Side-chain replacements in a minibinder against a hemerythrin-like protein

The target is a hemerythrin-like domain-containing protein from Bacteroidota.

Target sequence: MSTTTEKRVHINDLHSDHMIWLNTLAFCKEEIGIFEKRMGEIAQRNTHQEVMAELEHFQNQYIRQREVIDELRHDLKQHENGLAKEAKEHPIAVDHRLFHDHSGQRDAMQTFEKLYRELKDEFMAWLAKRM

Starting binder sequence: MKKKIKEIAKILAKIFKEIARSANSTEDFFKVVNIINEYGDDGEELFPIIKKQAKKYSDFNREYFELFIKMIERNIKERRR

This is the structural model for those sequences.
Amino acid sequence: MSTTTEKRVHINDLHSDHMIWLNTLAFCKEEIGIFEKRMGEIAQRNTHQEVMAELEHFQNQYIRQREVIDELRHDLKQHENGLAKEAKEHPIAVDHRLFHDHSGQRDAMQTFEKLYRELKDEFMAWLAKRM
Amino acid sequence: MKKKIKEIAKILAKIFKEIARSANSTEDFFKVVNIINEYGDDGEELFPIIKKQAKKYSDFNREYFELFIKMIERNIKERRR
């Protein structure tokens, strides 16, 4: 078994993570679209000022999440390009910088998923209260 | 095989209904994607059946199930390119 074969297995694992993370981000972005539509419907129902303030809070939070999603997607696509280049140019040795960068991406994705889930929990509870 | 596909589509629609009640939908989305991909070309036969089952849900749950179906279709098309 050659060193090149072992490097390709490692890169395939990183690529698989990138695909999972990109699909997660795309799904979350589409979910936000559904939530924004629902919030718009609530706003149209002549709601009280207190409810509108709560609604604006969630709208702003989901705008922030769209920004985080776009930043993460950009970073992931750039690292995917780097993995493709590394596989062609350095078949014998894995650049440890790519694994270090990947670990940072994993941490960022885990943090995003945790915070997004917490926001969604809060939002779903709010919807149940106000629907 | 087609009978088995119909049974699997009903199970997936039930899972989608339960997912729409929780905040963990992202993890369950990928579980569903993996199940459908295990069926290869037969997986494409699942979508019309799942869409038919999804039409039975309320407005909010229906939109959520339509999102799942859309994203699964996209994922499968991307794998076949």
């Amino acid at each position: 078994m050659s060193t090149t074969t072992e490097k390709r297995v490692h890169i395939n694992d990183l690529h698989s993570d990138h695909m999972i993370w990109l699909n997660t981000l795309a799904f979350c972005k589409e979910e936000i679209g559904i939530f924004e539509k629902r919030m718009g419907e609530i706003a149209q129902r002549n709601t009280h000022q207190e409810v509108m303030a709560e609604l604006e809070h969630f709208q702003n939070q989901y705008i922030r999440q769209r920004e985080v999603i776009d930043e993460l997607r950009h970073d992931l696509k750039q690292h995917e390009n780097g993995l493709a280049k590394e596989a062609k140019e350095h078949p014998i040795a894995v650049d440890h910088r790519l694994f270090h960068d990947h670990s940072g991406q994993r941490d960022a994705m885990q943090t995003f998923e945790k915070l997004y889930r917490e926001l969604k929990d809060e939002f779903m509870a709010w919807l149940a209260k106000r629907m | 095989m087609k009978k088995k596909i119909k049974e699997i589509a009903k199970i997936l629609a039930k899972i989608f209904k339960e997912i729409a009640r929780s905040a963990n939908s992202t993890e369950d989305f990928f579980k569903v994607v993996n199940i459908i991909n295990e069926y290869g070309d037969d997986g494409e036969e699942l979508f019309p059946i799942i869409k038919k089952q999804a039409k039975k849900y309320s407005d909010f749950n229906r939109e959520y199930f339509e999102l799942f179906i859309k994203m699964i279709e996209r994922n499968i098309k991307e794998r076949r390119r």

All structures and binding outcomes here are computed predictions, with no experiment behind them.

1. The trial is S25->T/M71->I, with the starting design as the reference. Predicted outcome: loss of affinity. In the reference, binder S25 lies against target F27 and hydrogen bonds to target E31 and K120, while binder M71 rests on target A26 and F27. The variant cannot be placed reliably on the target, so its contacts are unknown. Both replacements branch next to the backbone and may fit awkwardly around F27, but their effects cannot be separated.

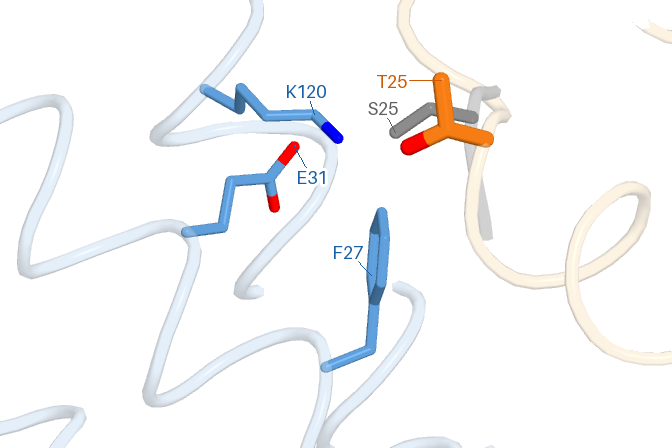
S25->T beside target F27, E31 and K120, with the old side chain in gray, the new one in orange and the target's residues in blue. These views use one predicted model apiece and draw its polar contacts as dashes; the description keeps to bonds found in a majority of the models.

2. Introduce K70->Q and the result is a decline in predicted binding. Binder K70, on helix 4, forms a salt bridge with target E30. Glutamine is polar but uncharged, so loss of this pairing is a plausible cause, although the modelled complex is too uncertain to confirm it. The reference keeps K70.

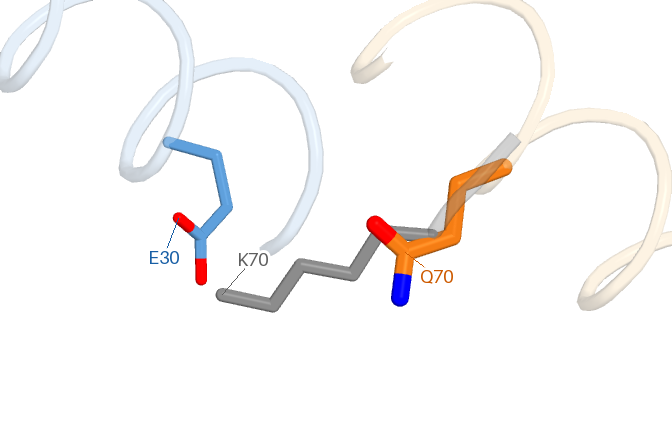
K70->Q beside target E30.

3. In summary, M71->N/N75->T is predicted to be a roughly neutral change. On helix 4, binder M71 covers target A26 and F27, and binder N75 only grazes target N23. No dependable structure emerges for the variant. The outcome suggests that neither original side chain is indispensable, but the pair is not adopted.

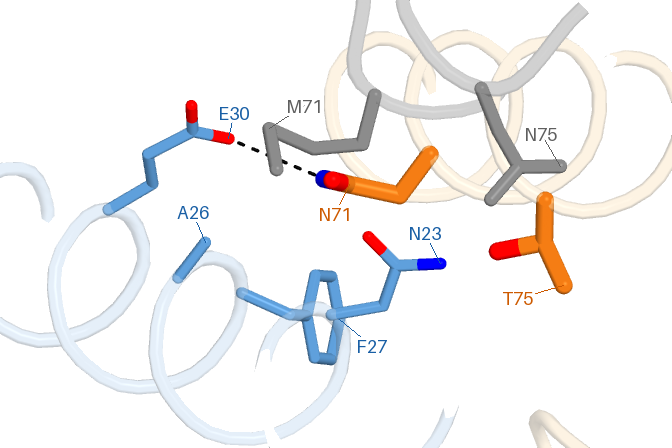
M71->N/N75->T with target N23, A26, F27 and E30.

4. Introducing E63->L is expected to lower binding to the target. Binder E63, on helix 4, leans on target I34 and makes a salt bridge with target K37. Where the leucine would sit is unclear. One inference is that a bulky nonpolar group is a poor neighbor for the charged K37. The reference is unchanged.

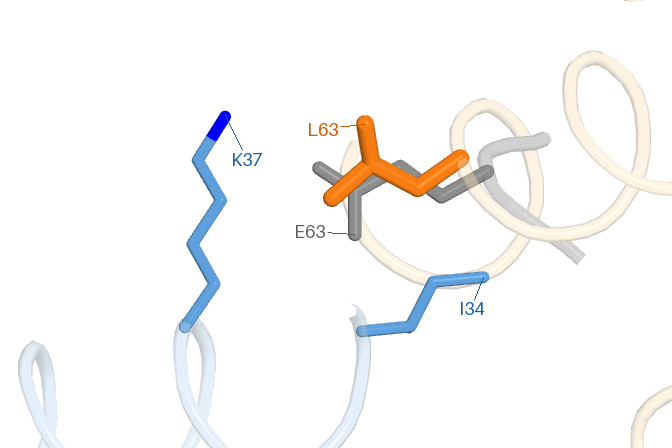
E63->L with target I34 and K37.

5. The short version for L67->H: likely worse binding, by prediction. Binder L67 reaches from helix 4 into a patch formed by target F27, E30, E31 and I34. The variant has no trustworthy placement, but a flat, polar histidine ring probably matches this patch less well than leucine does. L67 stays.

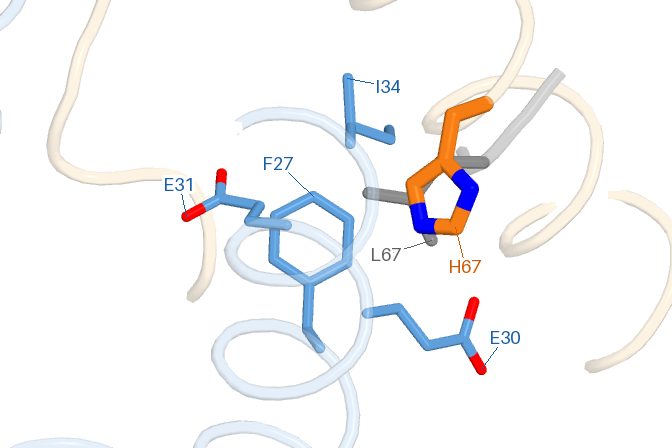
L67->H among target F27, E30, E31 and I34.

6. T26->W/F60->E is evaluated for its effect on binding, and the computed call is favorable. On helix 2, binder T26 touches only target T24, whereas W26 spreads across target T24, F27, C28, E113, Y116 and R117. On helix 3, binder F60 lies against target I34, F35, R38 and M124, whereas E60 makes no lasting contact. Binder Y64 also loses touch with target F35. The broad tryptophan ring plausibly outweighs these losses, though neither replacement is tested alone. Both enter the new reference.

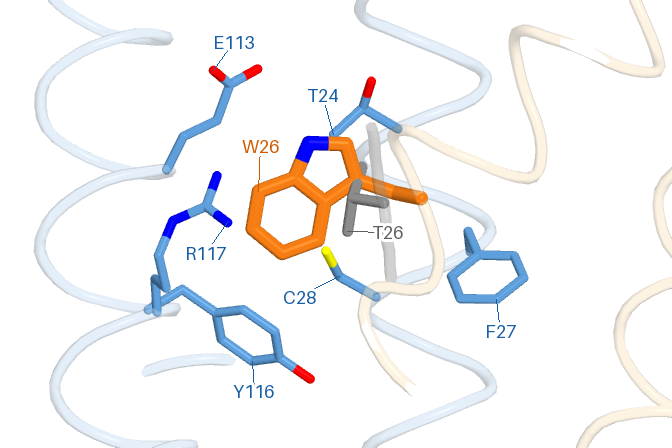
T26->W with target T24, F27, C28, E113, Y116 and R117.

7. The trial is E63->I/R74->Y. Predicted outcome: a large loss of affinity. In the current reference, binder E63 touches target I34 and forms salt bridges with target K37 and R38, while binder R74 sits near the like-charged target R73. Relieving that repulsion might be expected to help, yet the variant finds no reliable binding arrangement. A bulky nonpolar isoleucine beside the positive charges may be the trouble, echoing trial 4, but the tyrosine could also contribute. Neither is kept.

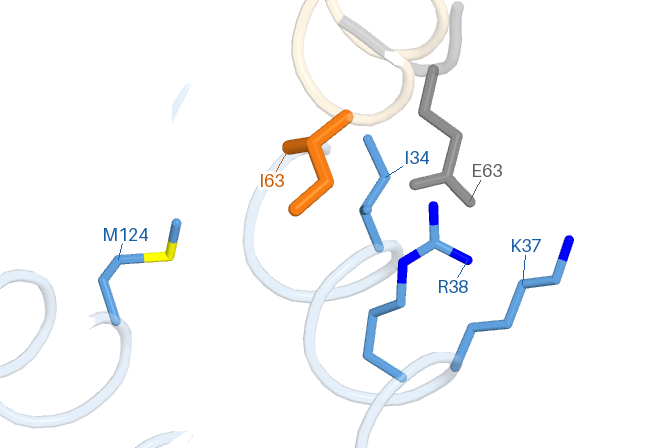
E63->I with target I34, K37, R38 and M124.

8. Introduce F29->R/M71->L and the result is a steep decline in predicted binding. Binder F29, on helix 2, meets target F27, as does binder M71, which also touches target A26. The new contacts cannot be read with confidence. Leucine preserves nonpolar character, whereas arginine brings a charge to an aromatic contact, making F29->R the likelier, though unproven, cause. The reference stands.

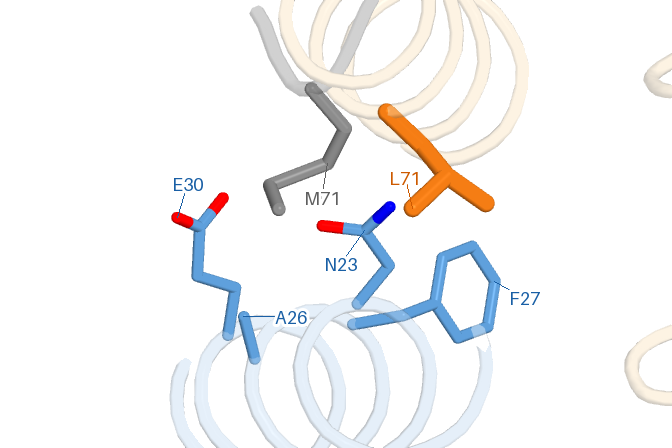
M71->L with target N23, A26, F27 and E30.

9. In summary, A23->T/F30->Q is a predicted improvement. Binder A23, in the loop before helix 2, hydrogen bonds through its backbone to target K120. T23 instead touches target D121 and hydrogen bonds to it. Binder F30 contacts target I20 and T24, and Q30 retains only I20. Binder E27 also comes near the like-charged target E113. The new bond to D121 may account for the gain, but the replacements are not separated. Both are carried into the reference.

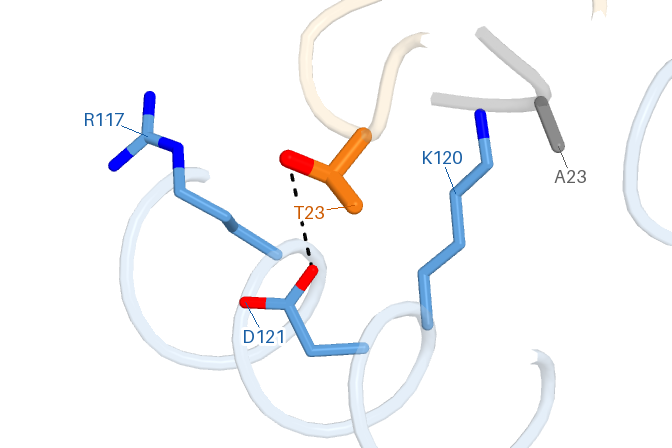
A23->T with target R117, K120 and D121, the old binder laid onto the new pose.

10. Introducing E63->A/M71->L is expected to leave binding about the same. Binder A63 keeps the contact with target I34 but gives up the salt bridge to target R38. Binder L71 covers target A26 and F27 as methionine does, and binder L67 loses contact with target I34. Unless the replacements offset each other, the charge at position 63 is dispensable here, which suggests that nonpolar bulk is the greater problem in trials 4 and 7. The reference keeps E63 and M71.

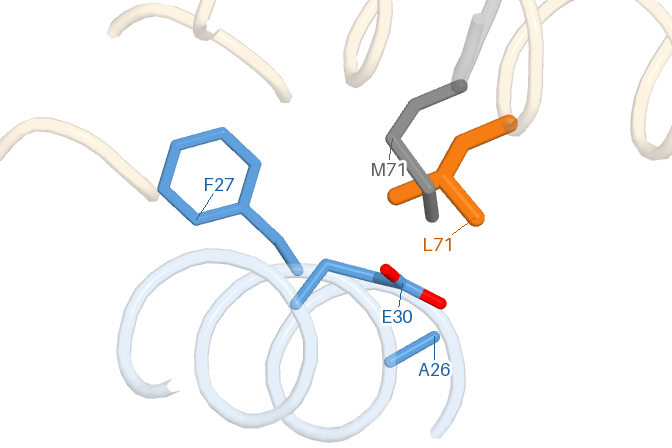
M71->L with target A26, F27 and E30.

11. The short version for S25->F: much worse binding is predicted. Binder F25 still touches target F27, but it lacks the hydroxyl of serine, and the hydrogen bonds to target E31 and K120 disappear. Binder N24 also loses its hydrogen bond to target R117. A regained contact between binder Y64 and target F35 evidently does not compensate. This site appears to need a small polar side chain, and S25 stays.

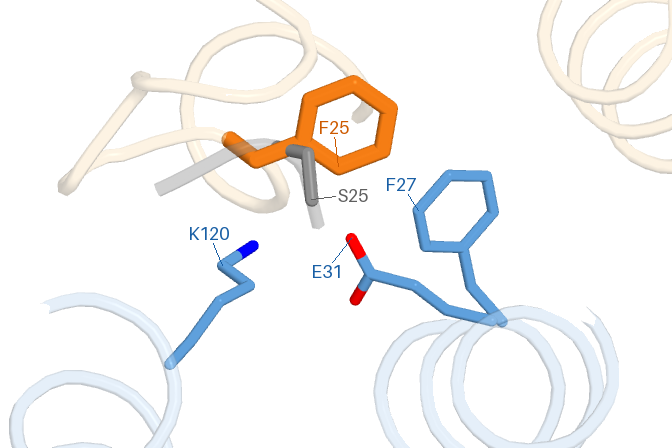
S25->F with target F27, E31 and K120.

12. V33->S/L67->R is evaluated for its effect on binding, and the computed call is strongly unfavorable. Binder V33 only brushes target N23, while binder L67 is seated among target F27, E30, E31 and I34. The variant's placement is uncertain. Although arginine could in principle pair with the glutamates, the result suggests, as in trial 5, that nonpolar fit matters more here. A contribution from V33->S cannot be excluded, and both replacements are dropped.

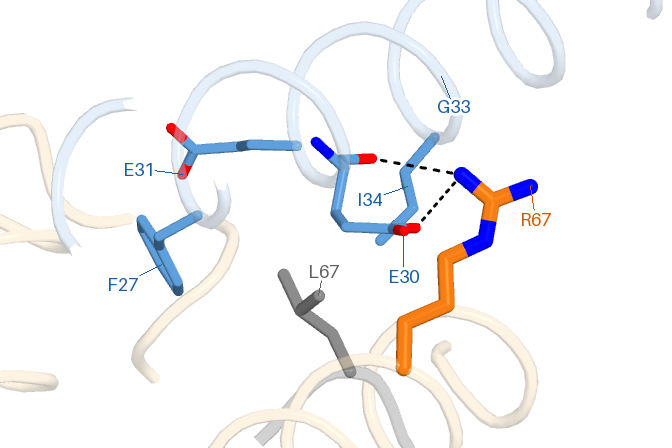
L67->R with target F27, E30, E31, G33 and I34.

13. The trial is P48->K. Predicted outcome: gain of affinity. Binder position 48 lies in helix 3, and neither residue makes a persistent contact with the target, so the contacts do not explain the gain. Proline interrupts helical hydrogen bonding, and lysine may simply give a better-formed helix. K48 joins the reference.

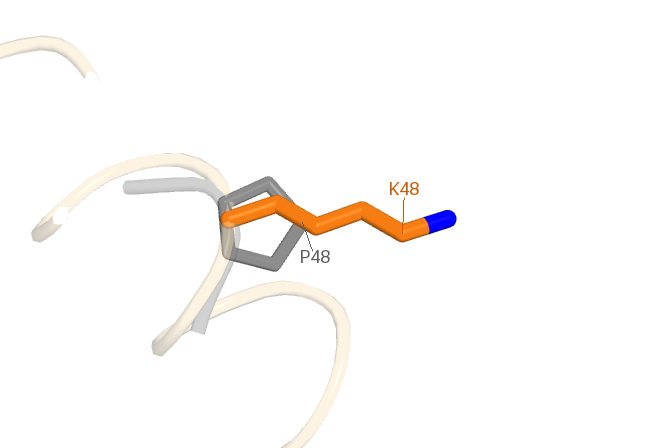
P48->K, with no target residue close enough to be drawn.

14. Introduce F68->L and the result is an improvement in predicted binding. Binder F68, on helix 4, rests against target F27, which L68 hardly reaches. Reduced contact does not itself explain a gain. Perhaps the smaller side chain lets its neighbors settle better around the target ring. L68 is carried forward.

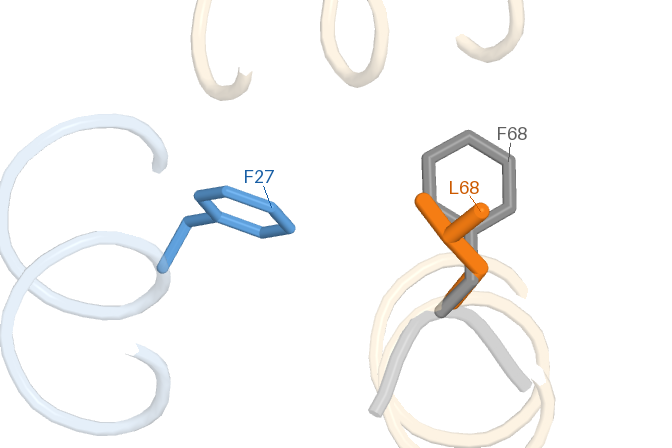
F68->L beside target F27.

15. In summary, L67->I is a large predicted setback. Binder I67 keeps the contacts with target E30 and I34 but loses those that leucine makes with target F27 and E31. Binder F29 also loses contact with target N23. Since the two side chains are isomers, shape is the likely cause: branching nearer the backbone seems to leave part of the patch uncovered. The reference keeps L67.

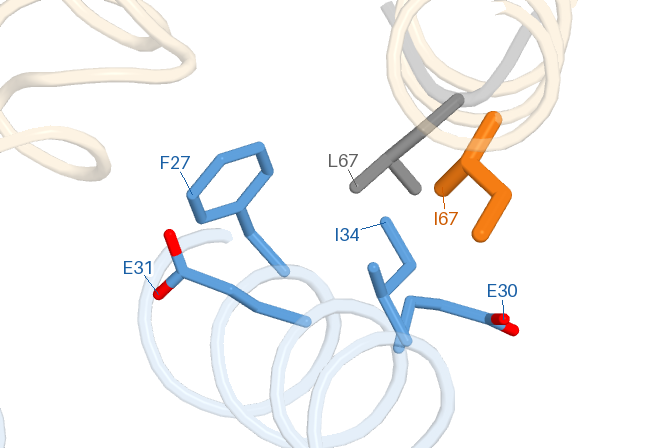
L67->I with target F27, E30, E31 and I34.

16. Introducing S25->T/V33->Y is expected to lower binding sharply. Binder T25 still touches target F27 and hydrogen bonds to target K120, but the bond to target E31 is gone. Nearby, binder S22 loses its backbone bond to target K120 and binder W26 loses target C28 and E113, while binder T23 gains a contact with target M124. Neither residue at binder position 33 engages the target steadily. The extra methyl group of threonine probably disturbs this segment, although the trial does not isolate it. Neither replacement is kept.

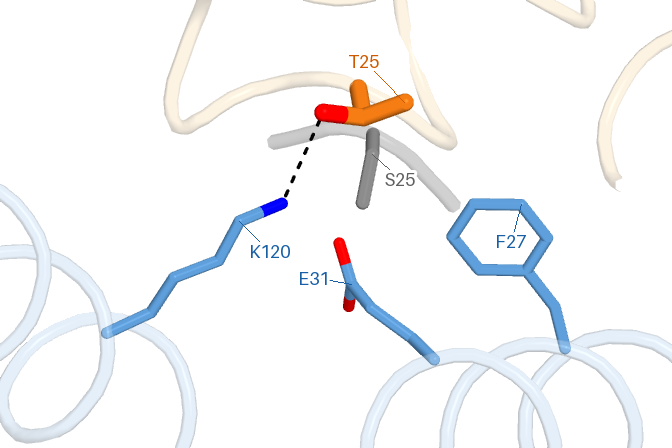
S25->T with target F27, E31 and K120.

The best design overall is the reference left by trial 14, carrying A23->T/T26->W/F30->Q/P48->K/F60->E/F68->L. It is predicted to bind far better than the start, and its interface is modelled with confidence.

Final binder sequence: MKKKIKEIAKILAKIFKEIARSTNSWEDFQKVVNIINEYGDDGEELFKIIKKQAKKYSDENREYFELLIKMIERNIKERRR

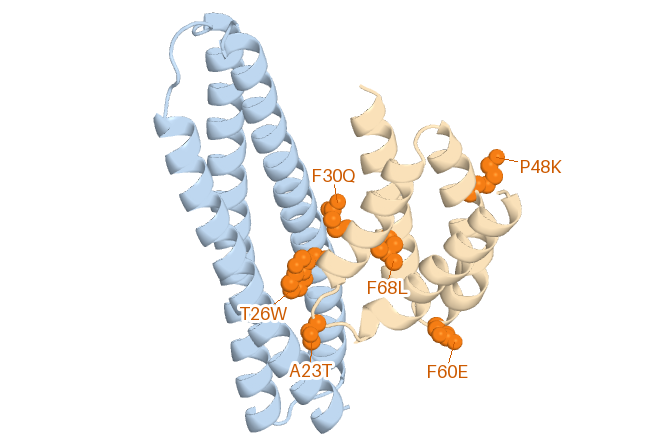
The final complex, with the target in pale blue, the binder in pale orange and the side chains that differ from the start as orange spheres.

The predictions favor a binder that surrounds target F27 using helices 2 and 4. On helix 2, they favor a small serine at 25 to hydrogen bond with target E31 and K120, a broad tryptophan at 26 to span the surface from target T24 to Y116, and an aromatic ring at 29. On helix 4, position 67 is best served by leucine, and a positive charge at 70 complements target E30. Binder Y64, never varied, adds a hydrogen bond to target E31.

Around this center, the modelled interface is largely polar. Binder residues 22 to 24 meet target R117, K120 and D121, binder E27 pairs with target R117, and binder E63 pairs with target K37 and R38. Alanine at binder position 63, and leucine or asparagine at 71, appear tolerable in the neutral pairs tried. The predictions also prefer leucine to phenylalanine at 68 and lysine to proline at 48. They argue against larger side chains at 25, a polar, charged or differently branched residue at 67, bulky nonpolar groups at 63, removal of the charge at 70 and, less certainly, arginine at 29.